The target is a DUF3850 domain-containing protein, with the sequence: MQHDLKCHPNYFEALNDGSKTFECRYNDRDFKVGDELLLREYDSKQGYTARCIVMTVTYVLSEFIGLKDGYVILGVKHEPIDYF

The starting design is an antibody Fv: VH: EVQLVESGGGLVQPGGSLRLSCAASGFTISDSYMNWVRQAPGKGLEWVGEIRLNPSGSTTHYAESVKGRFTISRDDSKNSLYLQMNSLKTEDTAVYYCARLTKEYDPSNPDGDNSTPWGQGTTVTVSS VL: DIVMTQTPLSLSVTPGQPASISCKSSQSLVDSYGYTELNWVLQKPGQSPQRLIYEASNRDSGVPDRFSGSGSGTDFTLKISRVEAEDVGVYYCMQEREGYTFGQGTKLEIK

The two are predicted to dock like this:
Amino acid sequence: MQHDLKCHPNYFEALNDGSKTFECRYNDRDFKVGDELLLREYDSKQGYTARCIVMTVTYVLSEFIGLKDGYVILGVKHEPIDYF
Amino acid sequence: EVQLVESGGGLVQPGGSLRLSCAASGFTISDSYMNWVRQAPGKGLEWVGEIRLNPSGSTTHYAESVKGRFTISRDDSKNSLYLQMNSLKTEDTAVYYCARLTKEYDPSNPDGDNSTPWGQGTTVTVSS
Amino acid sequence: DIVMTQTPLSLSVTPGQPASISCKSSQSLVDSYGYTELNWVLQKPGQSPQRLIYEASNRDSGVPDRFSGSGSGTDFTLKISRVEAEDVGVYYCMQEREGYTFGQGTKLEIK
């Protein structure tokens, strides 16, 4: 259950430094707790960079009055990157 | 300039094995998703599989038609991609391309190549 | 798996006339950011494939403006406003929302 997703550079930086611990996404993949998100840094004009982060979905908010239909908020935690 | 060159194709009997190579130049393949795509004679393009970039753990994914028989690998020191094909069938007869199917760039060199390169292909013929 | 279906499979066009190729996917190609993960690829006779259109409607560098892509969700169209002799080859749609899948291809010929 690893989902390959684009991640805009400013969100990538915030996820990487820990200030952002969530993702708001259209639920195109039926995201579930325990799924991995492979977030590839992506610029809409220039494409992908070599950077990526792996995060684990810890919570899925799908039924909330303030969410647009079809969208979810995913609580995420940073996966430890292999040390070698 | 970005370039991909396949090699290792040839004639092999059903049940046999063959290893294809793809030498990359002009970019670092471990920073990219790399793919194998094949084309049977007179037929369309068929995705074979991918290997993901090194920071993601370099996971591999395969089309159902080759799963369990084909293995994709990468040698970062040689900047090369490989396709190990086992238990070959006549249906595996095709030209095999290696490709980077997505646009990529290096932020430190934004004028660099951001194409989606394909090799020229290497021919595998499986027949008795 | 996402199935990609192209129509027609073969197209014969008088030079200077328009051409239109349809592609349908078995699932929406809109991703979680709203990008449409649909590409058009051309394989000219005797050549390796090359991408023409990405994200359904964006032309790659060097692709003439007579090529245009459109569509959303599951229905996509590649149009050539005035076909030229150099446009002969096989056109494929390719999804990249979940792995990669090609359509069957549409062979474009000059009559």

All structures and binding outcomes described here are computed predictions rather than measurements. Binder residues carry H: (heavy) or L: (light) and are numbered sequentially along each chain; target residues have no prefix.

In the starting pose, CDR-H3 pairs its backbone with Tyr48, while the other heavy loops reach Gln2, Asp4, Leu38, Arg40, Ala50 and Cys52. CDR-L1 surrounds Lys6 with tyrosines and acidic side chains, and CDR-L3 faces Asp28 and Arg29. Each candidate is built on and compared with the template, the best design so far.

Problem: What does L:Tyr35Phe do in CDR-L1?

Solution: Predicted binding is far weaker. The tyrosine rests against Lys6, Tyr42 and Ser44 and hydrogen-bonds to His8. Phenylalanine keeps the ring without the hydroxyl, suggesting that this bond matters, although the candidate cannot be placed reliably enough to check.

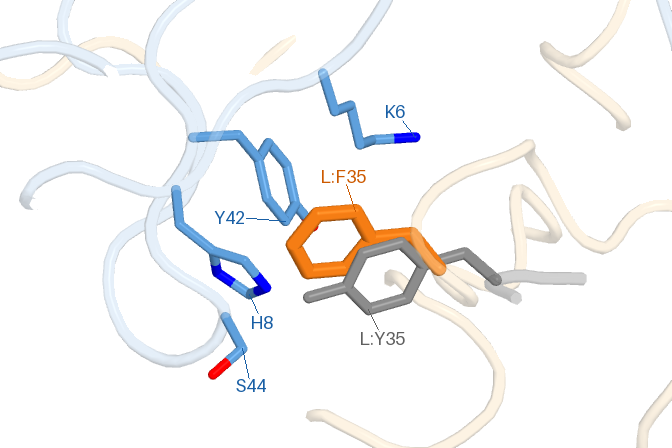
L:Tyr35Phe is shown near Lys6, His8, Tyr42 and Ser44, with the old side chain gray, the new one orange and target residues blue. In every panel, a dashed line is a polar contact in that particular model; only those that persist from model to model count as bonds in the text.

Problem: How does H:Ser56Ile in CDR-H2 fare?

Solution: Predicted affinity is about the same, and the template stays. Both side chains touch Leu38, so extra hydrophobic bulk apparently adds little. New contacts elsewhere, including a salt bridge from H:Arg52 to Asp4, bring no clear benefit.

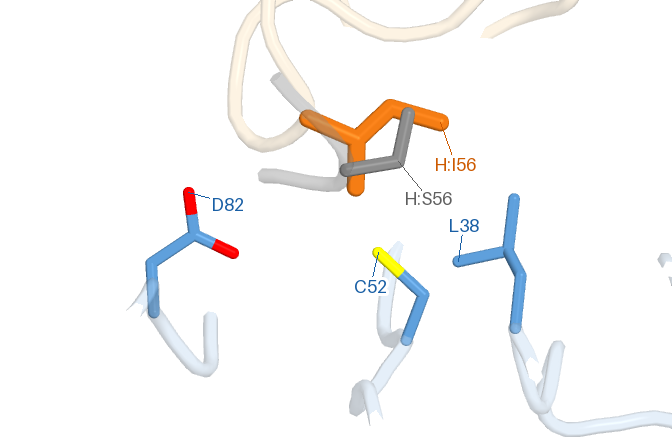
H:Ser56Ile is shown with Leu38, Cys52 and Asp82.

Problem: What follows from H:Tyr33Lys in CDR-H1?

Solution: The modelled interaction is essentially unchanged, and the substitution is not kept. Tyrosine hydrogen-bonds to Asp4 and lies against both Asp4 and Arg40. Lysine forms a salt bridge with Asp4 but brings positive charge near Arg40, so attraction and repulsion may cancel.

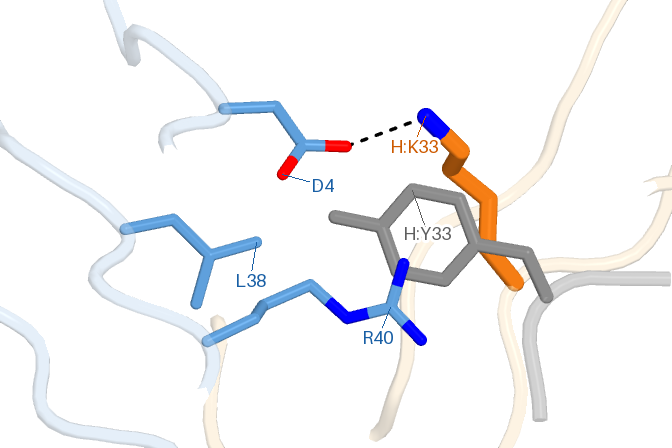
H:Tyr33Lys is shown with Asp4, Leu38 and Arg40.

Problem: What happens when H:Glu104Val in CDR-H3 accompanies L:Arg97Tyr in CDR-L3?

Solution: Predicted affinity rises, and this candidate becomes the template. L:Arg97 forms a salt bridge with Asp28 but sits near the like-charged Arg29. Tyrosine packs against and hydrogen-bonds to both, plausibly a better match for a patch of mixed charge.

H:Val104 gives up the glutamate's salt bridge to Arg40 and only grazes Tyr48 and Thr49. Elsewhere, H:Arg52 gains a salt bridge to Asp4, and H:Lys103 loses contact with Lys45 and Gln46. Neither substitution can be credited alone.

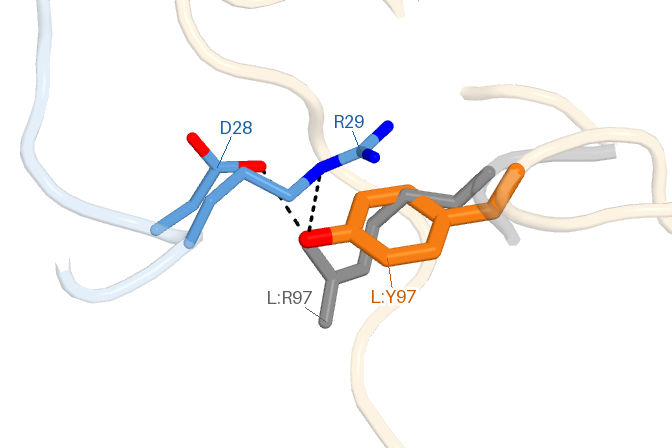
L:Arg97Tyr is shown with Asp28 and Arg29.

Problem: How does H:Tyr105Gln in CDR-H3 affect binding?

Solution: It is expected to reduce affinity sharply. Glutamine preserves the backbone hydrogen bond to Tyr48 and the contact with Thr49, but loses the packing against Gln46, while H:Pro107 leaves Thr49. The broad ring probably helps seat this loop.

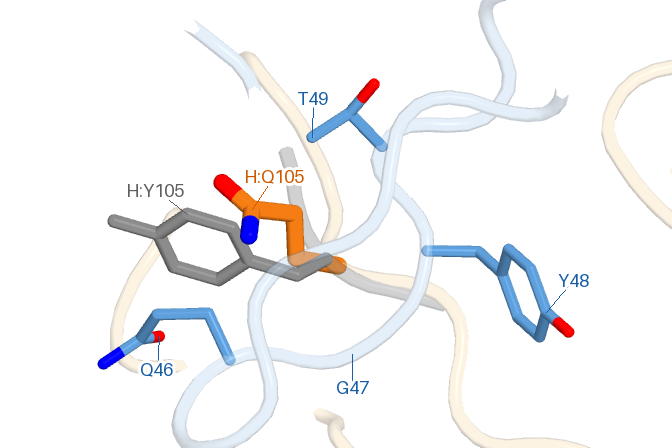
H:Tyr105Gln is shown with Gln46, Gly47, Tyr48 and Thr49.

Problem: What is the effect of L:Tyr97Asp?

Solution: The modelled interaction gets much weaker. No dependable pose emerges, so the new contacts are unknown. A short acidic side chain might repel Asp28 while failing to span Asp28 and Arg29 as tyrosine does.

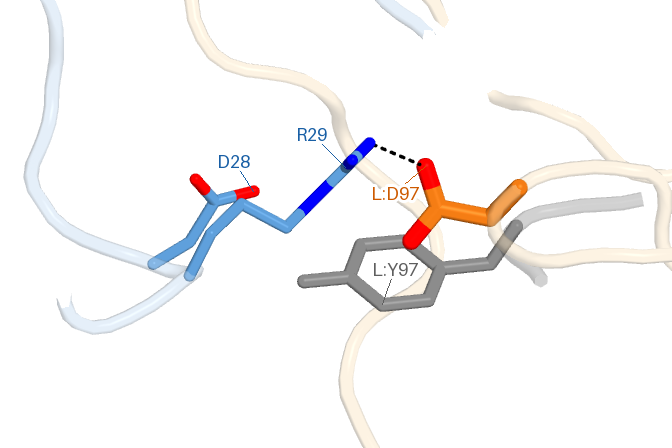
L:Tyr97Asp is shown with Asp28 and Arg29.

Problem: How do H:Asp31Gln in CDR-H1 and L:Tyr97Phe fare together?

Solution: Predicted affinity falls steeply. Glutamine touches Ala50 just as aspartate does. Phenylalanine retains the packing and the backbone bond to Arg29, but loses the hydroxyl's bonds to Asp28 and Arg29. That loss is a plausible cause, though the pairing leaves it unproven.

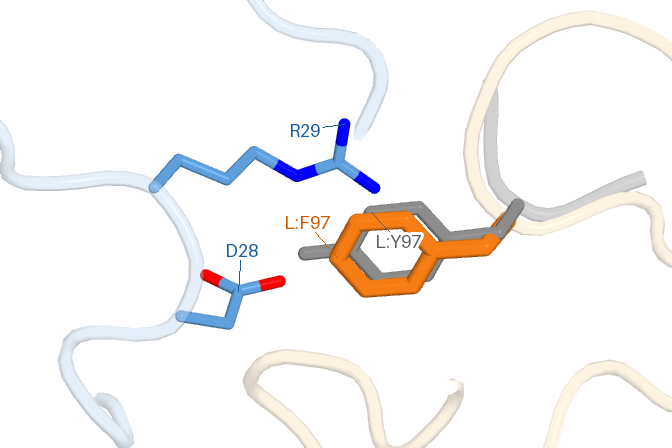
L:Tyr97Phe is shown with Asp28 and Arg29.

Problem: What comes of combining H:Arg52Leu in CDR-H2 with L:Tyr33Glu in CDR-L1?

Solution: The pair is predicted to impair binding severely, and its pose is uncertain. In the template, H:Arg52 bonds to Gln2 and Asp4, while L:Tyr33 nestles among Lys6, Cys7, His8 and Arg25 and hydrogen-bonds to the His8 backbone. Leucine cannot make the arginine's polar contacts and glutamate lacks a ring, so either could be responsible.

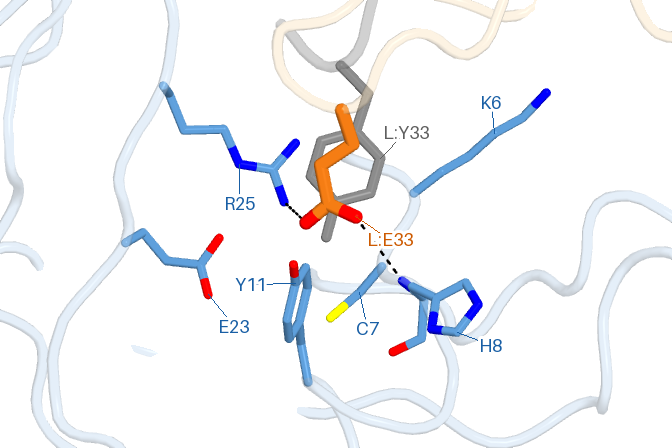
L:Tyr33Glu is shown with Lys6, Cys7, His8, Tyr11, Glu23 and Arg25.

Problem: What does H:Tyr105Asn do?

Solution: Predicted binding is weaker. Asparagine keeps the backbone bond to Tyr48 and adds a hydrogen bond to Gln46, but no longer packs against Thr49. The salt bridge from H:Arg52 to Asp4 also disappears. A new polar contact seems not to replace the ring's coverage.

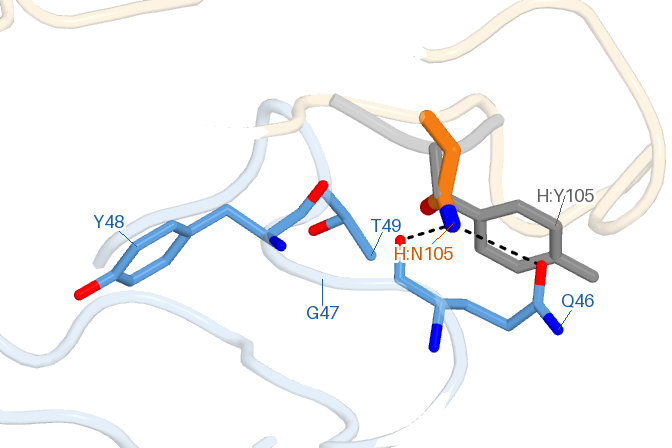
H:Tyr105Asn is shown with Gln46, Gly47, Tyr48 and Thr49.

Problem: How does a candidate with H:Ser56Tyr and L:Tyr97Lys compare?

Solution: Predicted affinity falls. H:Tyr56 trades Leu38 for Val54, Glu79 and Pro80, and bonds to the Glu79 backbone. L:Lys97 forms a salt bridge with Asp28 but abandons Arg29, and H:Arg52 loses its bridge to Asp4. These losses may outweigh the added surface, though the two effects cannot be separated.

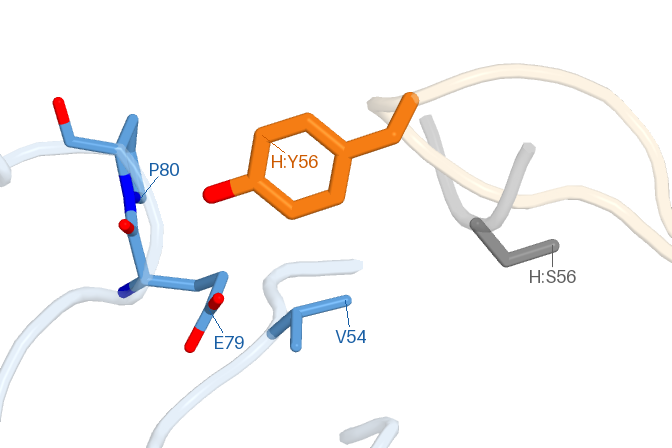
H:Ser56Tyr is shown with Val54, Glu79 and Pro80, with the old binder laid onto the new pose.

Problem: What results from H:Pro107His in CDR-H3 together with L:Tyr33Glu?

Solution: Predicted binding is much weaker, with no trustworthy placement on the target. The candidate removes both the proline touching Thr49 and the ring lying against Lys6 and Arg25. L:Tyr33Glu is shared with an earlier steep drop, which casts suspicion on it without isolating it.

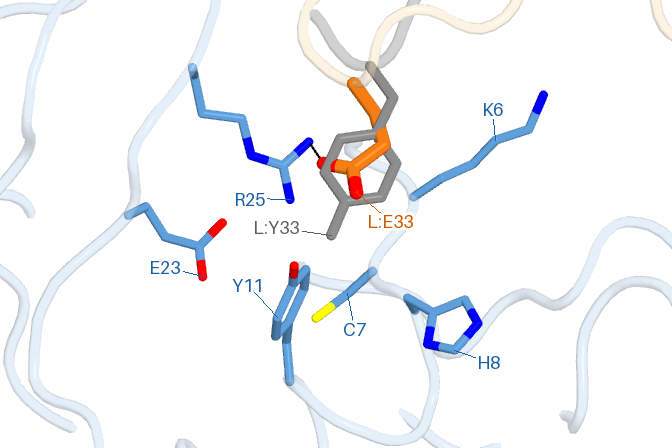
L:Tyr33Glu is shown among Lys6, Cys7, His8, Tyr11, Glu23 and Arg25.

Problem: How does L:Tyr97Glu fare?

Solution: The modelled interaction gets weaker. Glutamate forms a salt bridge with Arg29 but puts negative charge beside Asp28, mirroring the starting arginine's conflict. H:Lys103 also loses its backbone bond to Tyr48. Either charge apparently suits only half of the patch, whereas tyrosine engages both residues.

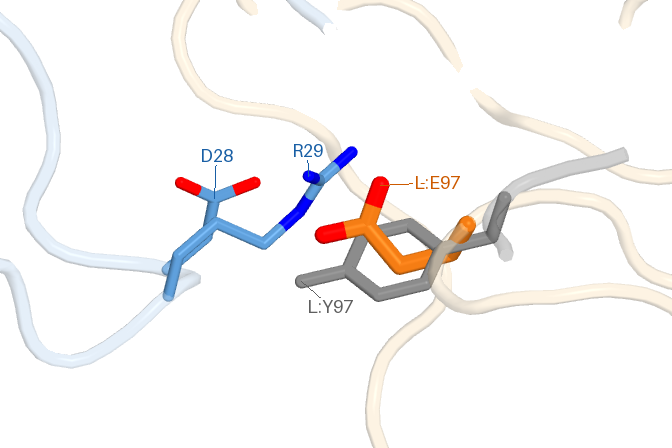
L:Tyr97Glu is shown with Asp28 and Arg29.

Problem: What happens with H:Tyr33His plus H:Tyr105Leu?

Solution: Together they are expected to reduce affinity. Histidine hydrogen-bonds to Asp4 and Arg40 but no longer packs against Asp4. Leucine holds Tyr48 and Thr49 while losing Gln46; the H:Pro107 contact with Thr49 and the H:Arg52 salt bridge also go. This fits a preference for H:Tyr105, although the histidine may contribute.

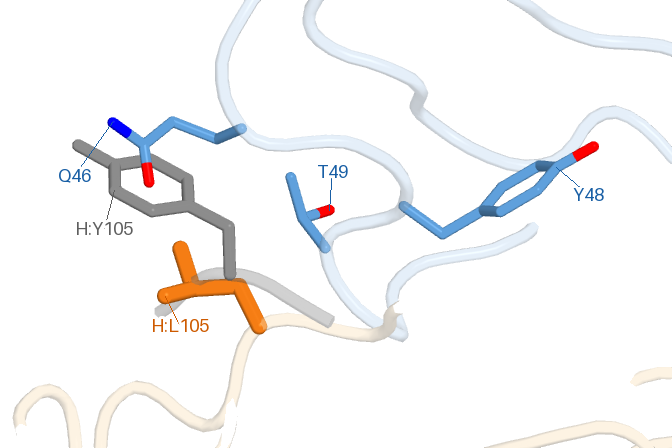
H:Tyr105Leu is shown with Gln46, Tyr48 and Thr49.

Problem: What is the effect of H:Thr102Gln in CDR-H3?

Solution: Predicted binding is stronger, and the substitution joins the template. Glutamine keeps the threonine's contact with Tyr48 and adds a hydrogen bond to Arg40, probably because its longer side chain brings an amide within reach. H:Lys103 also regains its bond to the Lys45 backbone.

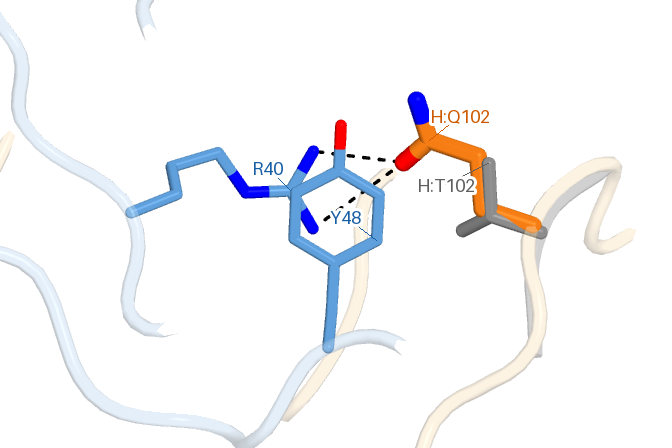
H:Thr102Gln is shown with Arg40 and Tyr48.

Problem: What do L:Asp31His in CDR-L1 and L:Tyr97Glu do together?

Solution: Predicted affinity falls a long way. The aspartate only brushes Lys6 and Asp28, whereas histidine packs against Leu5 and Lys6 and bonds to the Lys6 backbone. However, L:Glu97 again sits near the like-charged Asp28, and H:Arg52 loses Asp4. Glutamate alone is unfavorable on the previous template, so it probably explains part of the drop.

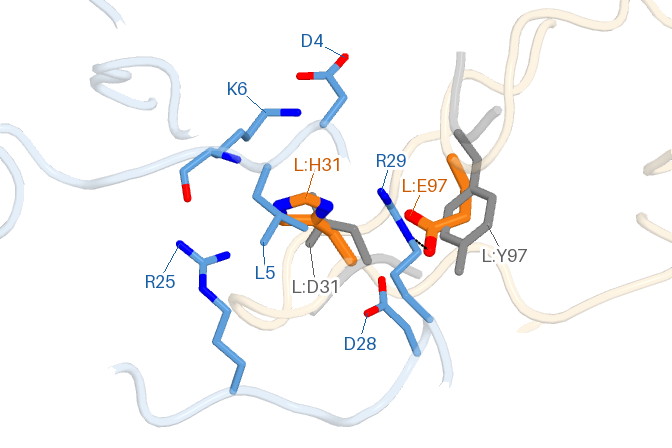
L:Asp31His and L:Tyr97Glu are shown with Asp4, Leu5, Lys6, Arg25, Asp28 and Arg29.

The best design carries H:Thr102Gln, H:Glu104Val and L:Arg97Tyr. Its predicted binding is far stronger than that of the starting design, and its interface is modelled with moderate confidence.

Its sequence is: VH: EVQLVESGGGLVQPGGSLRLSCAASGFTISDSYMNWVRQAPGKGLEWVGEIRLNPSGSTTHYAESVKGRFTISRDDSKNSLYLQMNSLKTEDTAVYYCARLQKVYDPSNPDGDNSTPWGQGTTVTVSS VL: DIVMTQTPLSLSVTPGQPASISCKSSQSLVDSYGYTELNWVLQKPGQSPQRLIYEASNRDSGVPDRFSGSGSGTDFTLKISRVEAEDVGVYYCMQEYEGYTFGQGTKLEIK

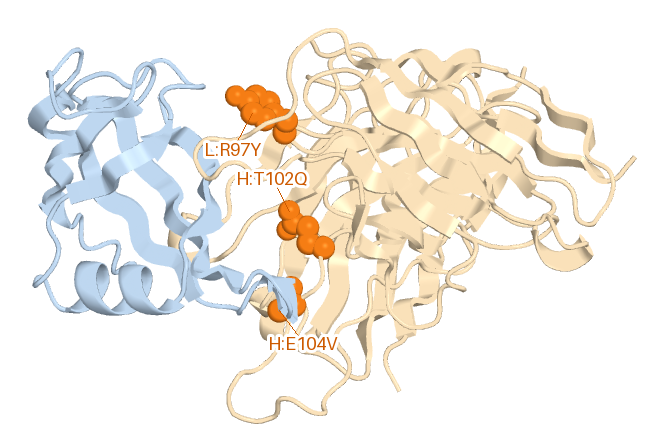
The whole final complex shows the target in pale blue and the binder in pale orange, with side chains that differ from the start as orange spheres.

Against this target, the predictions favor tyrosines that combine packing with hydrogen bonds: L:Tyr35 at His8, L:Tyr97 across Asp28 and Arg29, and probably L:Tyr33 beside Lys6 and Arg25. In CDR-H3, they favor backbone pairing with Tyr48, the ring of H:Tyr105 along Gln46 to Thr49, and the long neutral amide of H:Gln102 reaching Arg40. Salt bridges from H:Arg52 to Asp4 and from L:Glu37 to Lys6 accompany these contacts, while H:Ser56Ile and H:Tyr33Lys are tolerated without gain. The predictions argue against placing either charge opposite Asp28 and Arg29, removing hydrogen-bonding tyrosine hydroxyls from the light chain, or exchanging H:Tyr105 for a smaller side chain.